# Fitting a minibinder to a halobacterial nucleotidyltransferase

The surface this binder covers, on a nucleotidyltransferase from Halobacteria, spans an acidic loop, several strands and a helical region of mixed charge. The 93-residue minibinder meets it with two helices. Every structure and outcome here is computed rather than measured.

Target: MALSASQEAVLNELVVNIPNSVSWCMFGSTDSVLRGLDDDPADIDVLTTESGAKRFRAVFSDEFVGTHEIGVSQIDEYRVHDEELEVLFSKREREHQEPLVDLGAVELEATADRGIPLLPLKPLVEAYRKIDKHDTADRLEDEFDLTDG

Starting binder: SRREELEARIRRIRHQLISTAEDLRGLIKAREEVQGEMRALRASGSNSAAARERGASLQRQAASIQYHFTKNTRRYAALEVKLAEVQRELRAL

Predicted structure:
């Protein structure tokens, strides 16, 4: 299943406008489609750092809809090309809570033809399990045969 | 073929239902945690500025959880309707 034209336009905006110095990666069902899974995303999800989230707000200031806190996570919501873009980050008190993913400790991968940053599969599966999305984690493990490792 | 297309759509909708159900369960857990923290804050009896700010933060989190819960409940219902429609079309082939 391919992404829609509007979803592709959002991904292009991310690649073109977010500087390479900003740590971010895909998440959610859009990430799954980029890995070749048969999925149909309703929105576009991105993981980033707190400093990365500030950069997203500067780049997409006209598209900003709002922000929400859930547990240790904060979600900045944008409307870009009529698509929902959700930018997830930890607004951490250092030393008290761990982020969902430590983007400083992970070597991001990229799609071969577009340079869209992806988590390595094992950190991605771990992230889903941390938020109790075990069916999603199981699907990734099955599709990519990760249970042998 | 048309049959293969409809079968693929059913699989995609089922994945979306599963993922939305996971999100709803996570929101229920988050709501329980916020409610527990609100009870603990009230039980402390503190009226400090820090306690008031914590209470305001918890209320914002509860509102955010409710917003996402409503959004995902509507998404789940819409996906169920869409699934039934595609299944009906497949049976008619």
């Amino acid at each position: 299943m391919a992404l829609s034209a509007s979803q592709e336009a959002v991904l292009n905006e991310l690649v073109v406008n977010i500087p390479n110095s900003v740590s971010w990666c895909m998440f959610g069902s859009t990430d799954s489609v980029l890995r070749g899974l048969d999925d149909d995303p309703a929105d576009i999800d991105v993981l980033t750092t707190e400093s990365g989230a500030k950069r997203f707000r500067a780049v997409f200031s006209d598209e900003f809809v709002g922000t929400h806190e859930i547990g240790v996570s904060q979600i900045d919501e944008y409307r870009v090309h009529d698509e929902e873009l959700e930018v997830l980050f930890s607004k951490r008190e250092r030393e008290h809570q761990e982020p969902l993913v430590d983007l400083g400790a992970v070597e991001l991968e990229a799609t071969a033809d577009r340079g869209i940053p992806l988590l390595p599969l094992k950190p991605l599966v771990e992230a889903y399990r941390k938020i109790d999305k075990h069916d999603t984690a199981d699907r990734l493990e099955d599709e990519f045969d990760l249970t042998d490792g | 073929s048309r049959r293969e297309e409809l079968e693929a759509r059913i699989r995609r909708i089922r994945h979306q239902l599963i993922s939305t159900a996971e999100d709803l369960r996570g929101l229920i857990k988050a709501r329980e945690e916020v409610q527990g923290e609100m009870r603990a804050l009230r039980a402390s009896g503190s009226n400090s500025a820090a306690a008031r700010e914590r209470g305001a933060s918890l209320q914002r989190q509860a509102a955010s959880i409710q917003y996402h819960f409503t959004k995902n409940t509507r998404r789940y219902a819409a996906l169920e309707v869409k699934l039934a429609e595609v299944q009906r079309e497949l049976r008619a082939l």

Each step mutates the parent sequence, meaning the best design so far, and is compared with it.

## 1. Arg11→Gly

Does Arg11→Gly make a better binder? No, it is predicted to make a poorer one. Arg11, in the binder's first helix, has no steady target contact, yet the mutant cannot be placed reliably. Contacts don't explain this, though glycine may loosen the helix.

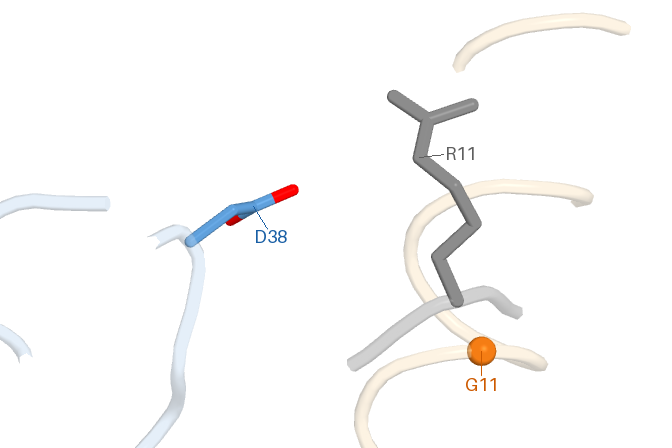
Arg11→Gly near target Asp38, with the old side chain gray, the new one orange and target residues blue. Here and below, any dashes link polar atoms that lie close in one sampled model; the description keeps to bonds found in a majority of the models.

## 2. Ala30→Phe

Is Ala30→Phe expected to increase affinity? Yes, a large increase is expected. Alanine in the first helix only grazes target Ile70, whereas phenylalanine rests against it, probably burying exposed hydrophobic surface. Binder Arg60 also gains a salt bridge to target Glu69, and binder Tyr67 a hydrogen bond to Glu77. The mutant becomes the parent sequence.

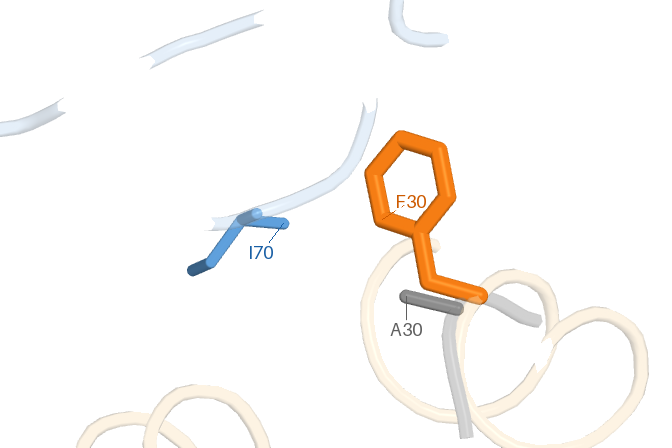
Ala30→Phe beside target Ile70.

## 3. Lys29→Glu/Arg75→His

Is Lys29→Glu/Arg75→His harmful or helpful? Very harmful, by prediction. In the parent sequence, Lys29 forms a salt bridge with target Asp132, and Arg75, in the second helix, brushes target Ala42. The mutant has no dependable placement. Glutamate might repel Asp132, but neither mutation can be blamed individually.

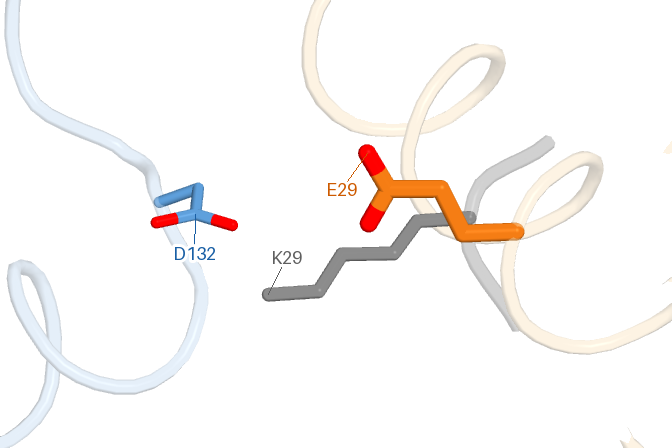
Lys29→Glu beside target Asp132.

## 4. Tyr67→His

Does Tyr67→His improve the binder? No, the model rates it lower. Both side chains lie against target His68 and hydrogen-bond to target Glu77, so local contacts offer little explanation. The smaller ring may cover less surface, and the distant salt bridge from binder Arg25 to target Asp135 disappears.

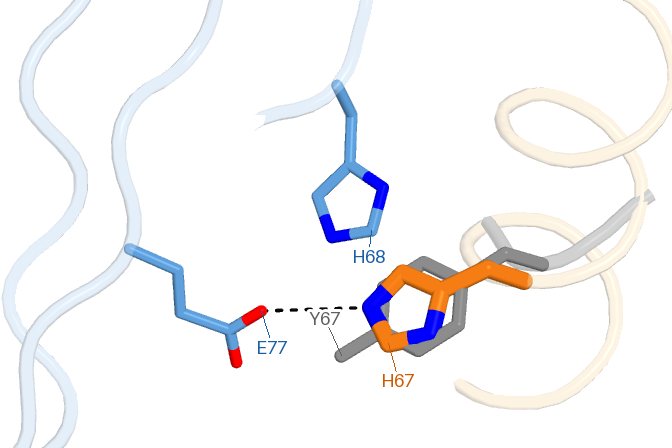
Tyr67→His with target His68 and Glu77.

## 5. Glu37→Trp/Lys71→Asn

Should Glu37→Trp/Lys71→Asn raise affinity? No, a steep fall is expected. Binder Glu37 has no regular partner, but Lys71 forms salt bridges with target Glu77, Glu84 and Glu86. The mutant's position is uncertain. Removing a positive charge from this acidic cluster is a plausible cause, although the tryptophan could contribute.

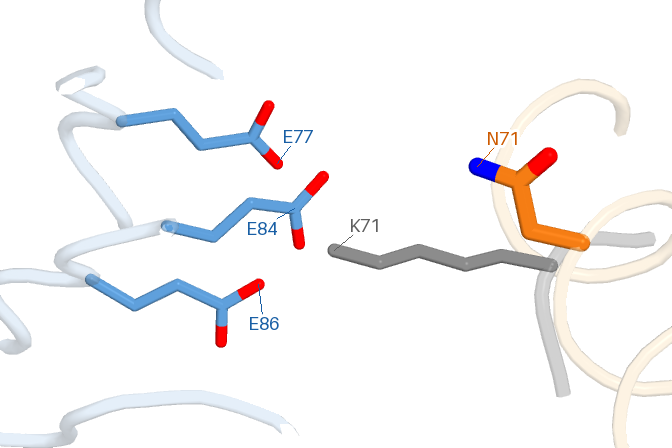
Lys71→Asn with target Glu77, Glu84 and Glu86.

## 6. Lys82→Arg

Does Lys82→Arg hurt or help? Neither, the prediction suggests. Both residues reach from the second helix to form a salt bridge with target Asp40, so either positive group seems adequate. Binder Gln16 trades its hydrogen bond to the Asp40 backbone for one to Asp39. The parent sequence keeps lysine.

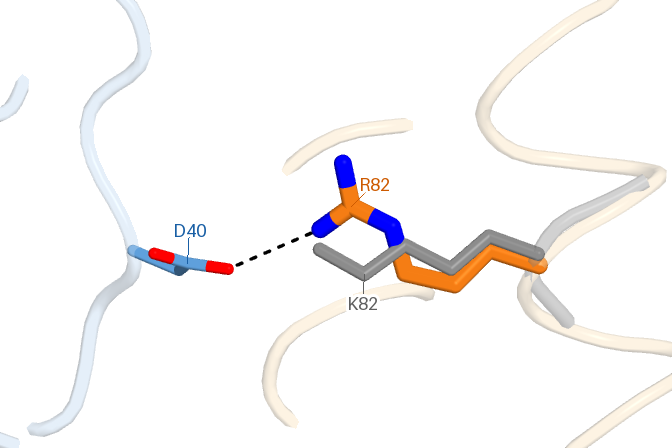
Lys82→Arg beside target Asp40.

## 7. Tyr67→Ser

Is the Tyr67→Ser version a better binder? No, it is modelled as far poorer. Serine loses tyrosine's contacts with target His68 and Glu77, and binder Arg12 and Gln16 no longer lie against target Asp40. With histidine costing less than serine, position 67 appears to favor a large ring that reaches the strands.

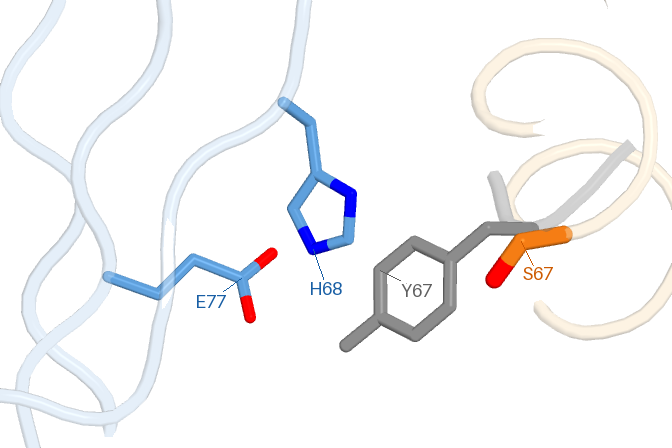
Tyr67→Ser with target His68 and Glu77.

## 8. Glu22→Asp

Is affinity expected to rise with Glu22→Asp? No, it is expected to drop sharply. Binder Glu22 hydrogen-bonds to the backbone of target His134, Asp135 and Thr136, and to the Thr136 side chain, despite the nearby negative charge of Asp135. With aspartate, no reliable complex emerges. It has the same charge but is one carbon shorter, probably too short for this arrangement.

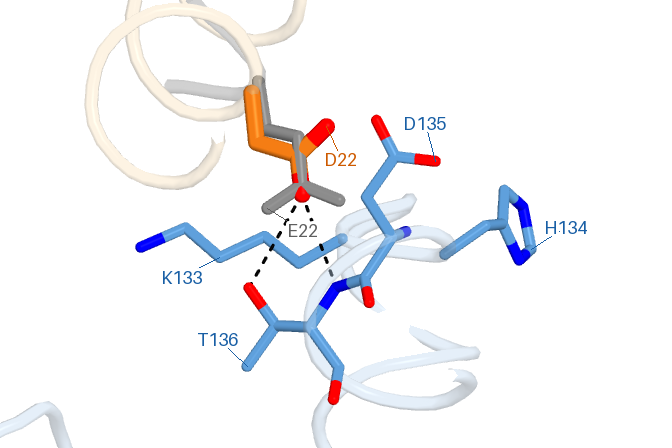
Glu22→Asp with target Lys133, His134, Asp135 and Thr136.

## 9. Lys29→Pro

Is Lys29→Pro harmful or helpful? Neither, as computed. The salt bridge to target Asp132 goes, while binder Leu27 gains contact with target Ile70 and Phe30 with Gly71. Proline usually disrupts helices, so this tolerance is surprising. The bridge seems dispensable, making its loss alone an unlikely explanation for step 3. Lysine stays.

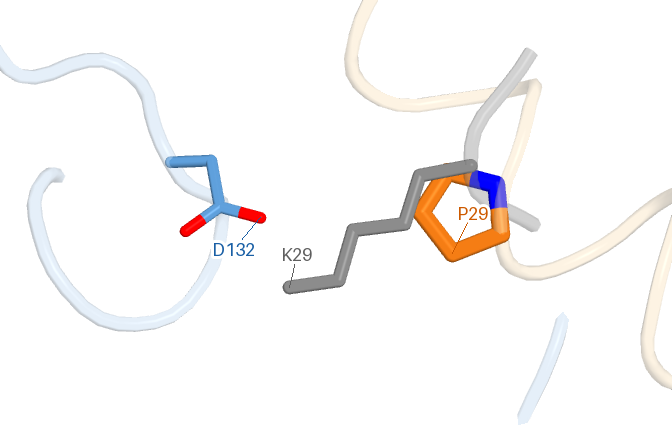
Lys29→Pro beside target Asp132.

## 10. His68→Phe

Does His68→Phe give a better binder? Yes, it is predicted to. The binder's histidine, in the second helix, touches the target's own His68 and Ile70. Phenylalanine keeps these contacts and adds target Ile75, while binder Ser64 settles against Ile70. A larger, nonpolar ring probably suits these isoleucines better. This is the new parent sequence.

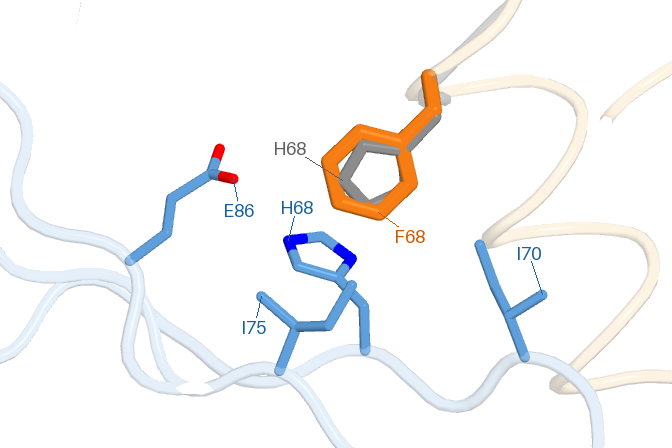
Binder His68→Phe with target His68, Ile70, Ile75 and Glu86.

## 11. Leu27→Val/Phe68→Thr

Should Leu27→Val/Phe68→Thr strengthen binding? No, weaker binding is expected. Binder position 27 only skims target Ile70 with either residue. Threonine at 68 retains Ile70 but loses target His68 and Ile75, and a new salt bridge from binder Arg75 to target Asp43 seems not to compensate. Losing the ring is the likelier cause, though it is not isolated here.

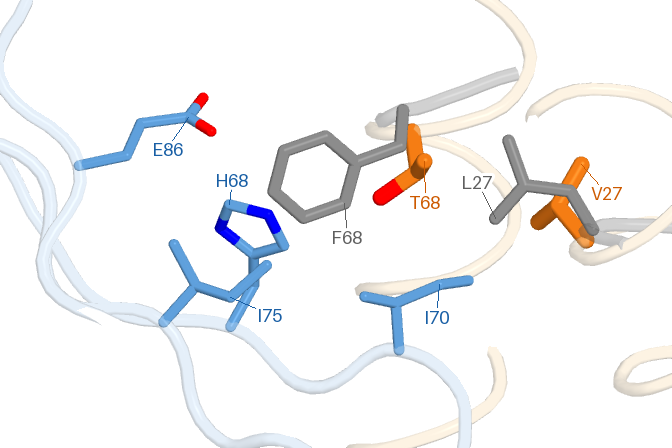
Leu27→Val/Phe68→Thr with target His68, Ile70, Ile75 and Glu86.

## 12. Ser19→Arg/Phe68→Ile

Does Ser19→Arg/Phe68→Ile help or harm? It does considerable harm, in the model. Binder Ser19 hydrogen-bonds to target Lys133. Arginine instead touches target Ser29 and pairs with Asp39, but approaches the similarly charged Arg139. Isoleucine at 68, though hydrophobic, keeps only target Ile70. Either mutation, or both, could be responsible.

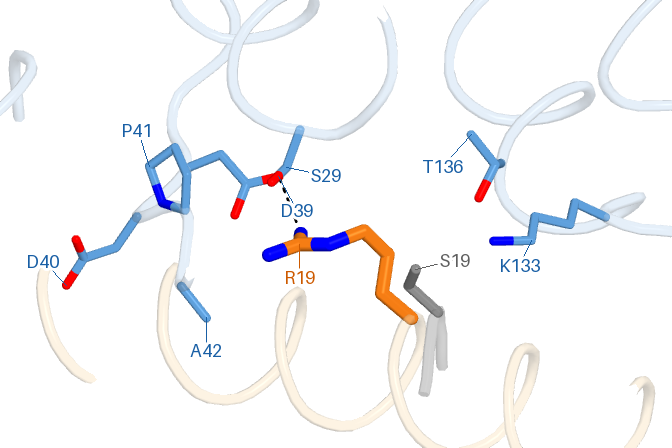
Ser19→Arg with target Ser29, Asp39, Asp40, Pro41, Ala42, Lys133 and Thr136.

## 13. Phe68→Lys

Is the Phe68→Lys version a better binder? No, it is predicted to be much poorer. Lysine still touches target Ile70 and gains a salt bridge to Glu86, but gives up target His68 and Ile75. Like threonine and isoleucine, it covers less of the patch than phenylalanine, and the ion pair appears a poor substitute.

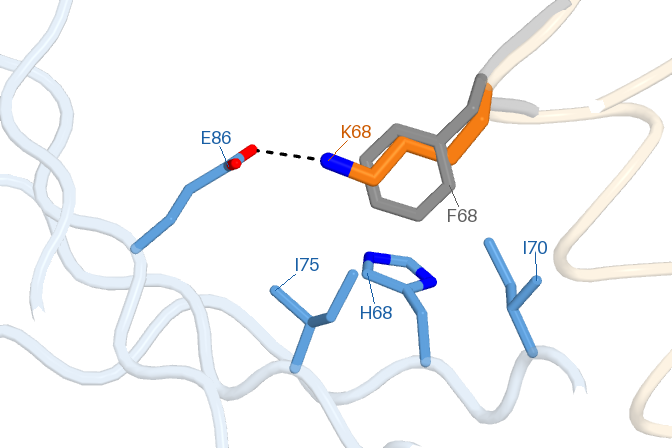
Phe68→Lys with target His68, Ile70, Ile75 and Glu86.

## 14. Gln61→Lys

Is Gln61→Lys expected to increase affinity? No, a decrease is expected. Both residues lie against target Glu69, but only glutamine hydrogen-bonds to the backbone of target Gly71. Binder Ser57 and Arg60 also lose their links to Glu69. Lysine forms no salt bridge there and seems to unsettle the existing polar network.

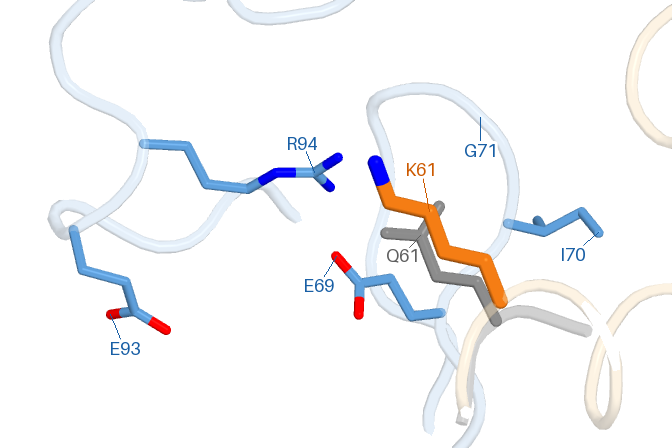
Gln61→Lys with target Glu69, Ile70, Gly71, Glu93 and Arg94.

## 15. Gln16→Ala/Gly26→Tyr

Is Gln16→Ala/Gly26→Tyr harmful or helpful? Helpful, according to the prediction. Alanine stays against target Asp40 but lacks glutamine's hydrogen bond to its backbone. Tyrosine reaches target Ile131 and Asp132, where glycine had no steady contact. Binder Arg11 also takes over Arg12's salt bridge to target Asp38. The added aromatic surface may explain the gain, but the mutations are not tested separately. Both enter the parent sequence.

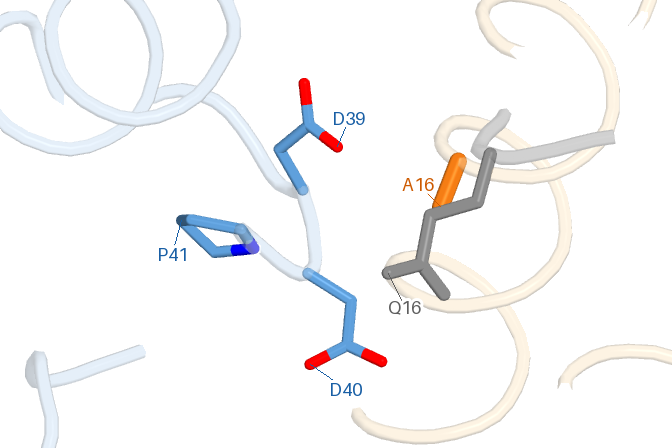
Gln16→Ala with target Asp39, Asp40 and Pro41.

## 16. Arg12→Val/Ser19→Phe

Does Arg12→Val/Ser19→Phe make a better binder? No, a poorer one is predicted. Valine preserves arginine's contacts with target Met1, Asp38 and Asp39. Phenylalanine exchanges serine's hydrogen bonds to target Lys133 for contact with Asp39, Thr136 and Arg139. Binder His15 loses its hydrogen bond to Arg139, and Glu22 its salt bridge to Lys133. Bulk at 19 may crowd this polar site, though valine's share is unknown.

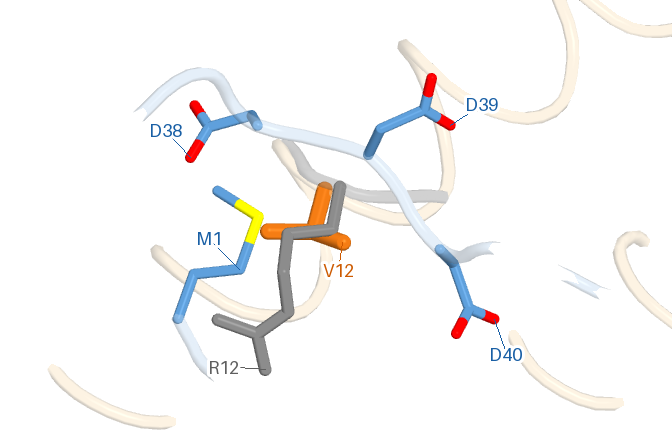
Arg12→Val with target Met1, Asp38, Asp39 and Asp40.

## The resulting design

The best design comes from step 15 and carries Gln16→Ala/Gly26→Tyr/Ala30→Phe/His68→Phe. It is predicted to bind far better than the starting binder, with a confidently modelled interface.

Final binder: SRREELEARIRRIRHALISTAEDLRYLIKFREEVQGEMRALRASGSNSAAARERGASLQRQAASIQYFFTKNTRRYAALEVKLAEVQRELRAL

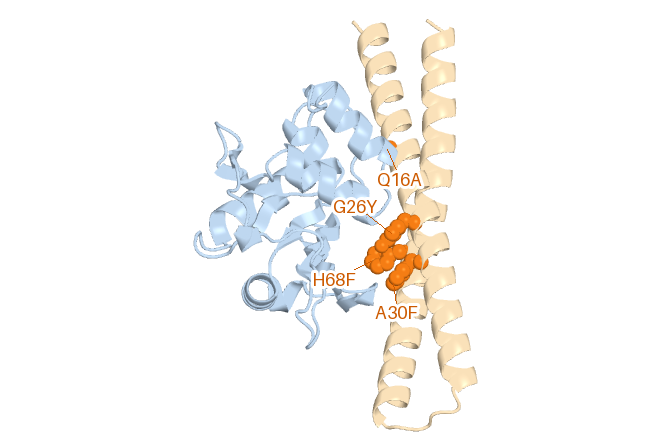
The final complex, with the target pale blue, the binder pale orange and side chains that differ from the start as orange spheres.

## What this target wants

On the target's strands, the predictions favor aromatic cover: binder Phe30 against Ile70, Phe68 across His68, Ile70 and Ile75, and Tyr67 against His68 and Glu77. Beside these, they favor neutral Gln61 hydrogen-bonding to the target's Gly71 backbone and, less certainly, positive Lys71 facing Glu84 and Glu86.

At the target's helical region, they favor the full reach of binder Glu22 toward residues 134–136. Paired mutations also suggest a small polar residue at binder position 19, beside target Lys133, and tyrosine at 26, against target Ile131. Facing the acidic loop, lysine or arginine serves at binder position 82.

The predictions argue against glycine at binder position 11, lysine at 61, shortening the side chain at 22 or 67, and giving up the ring at 68, even for a new salt bridge.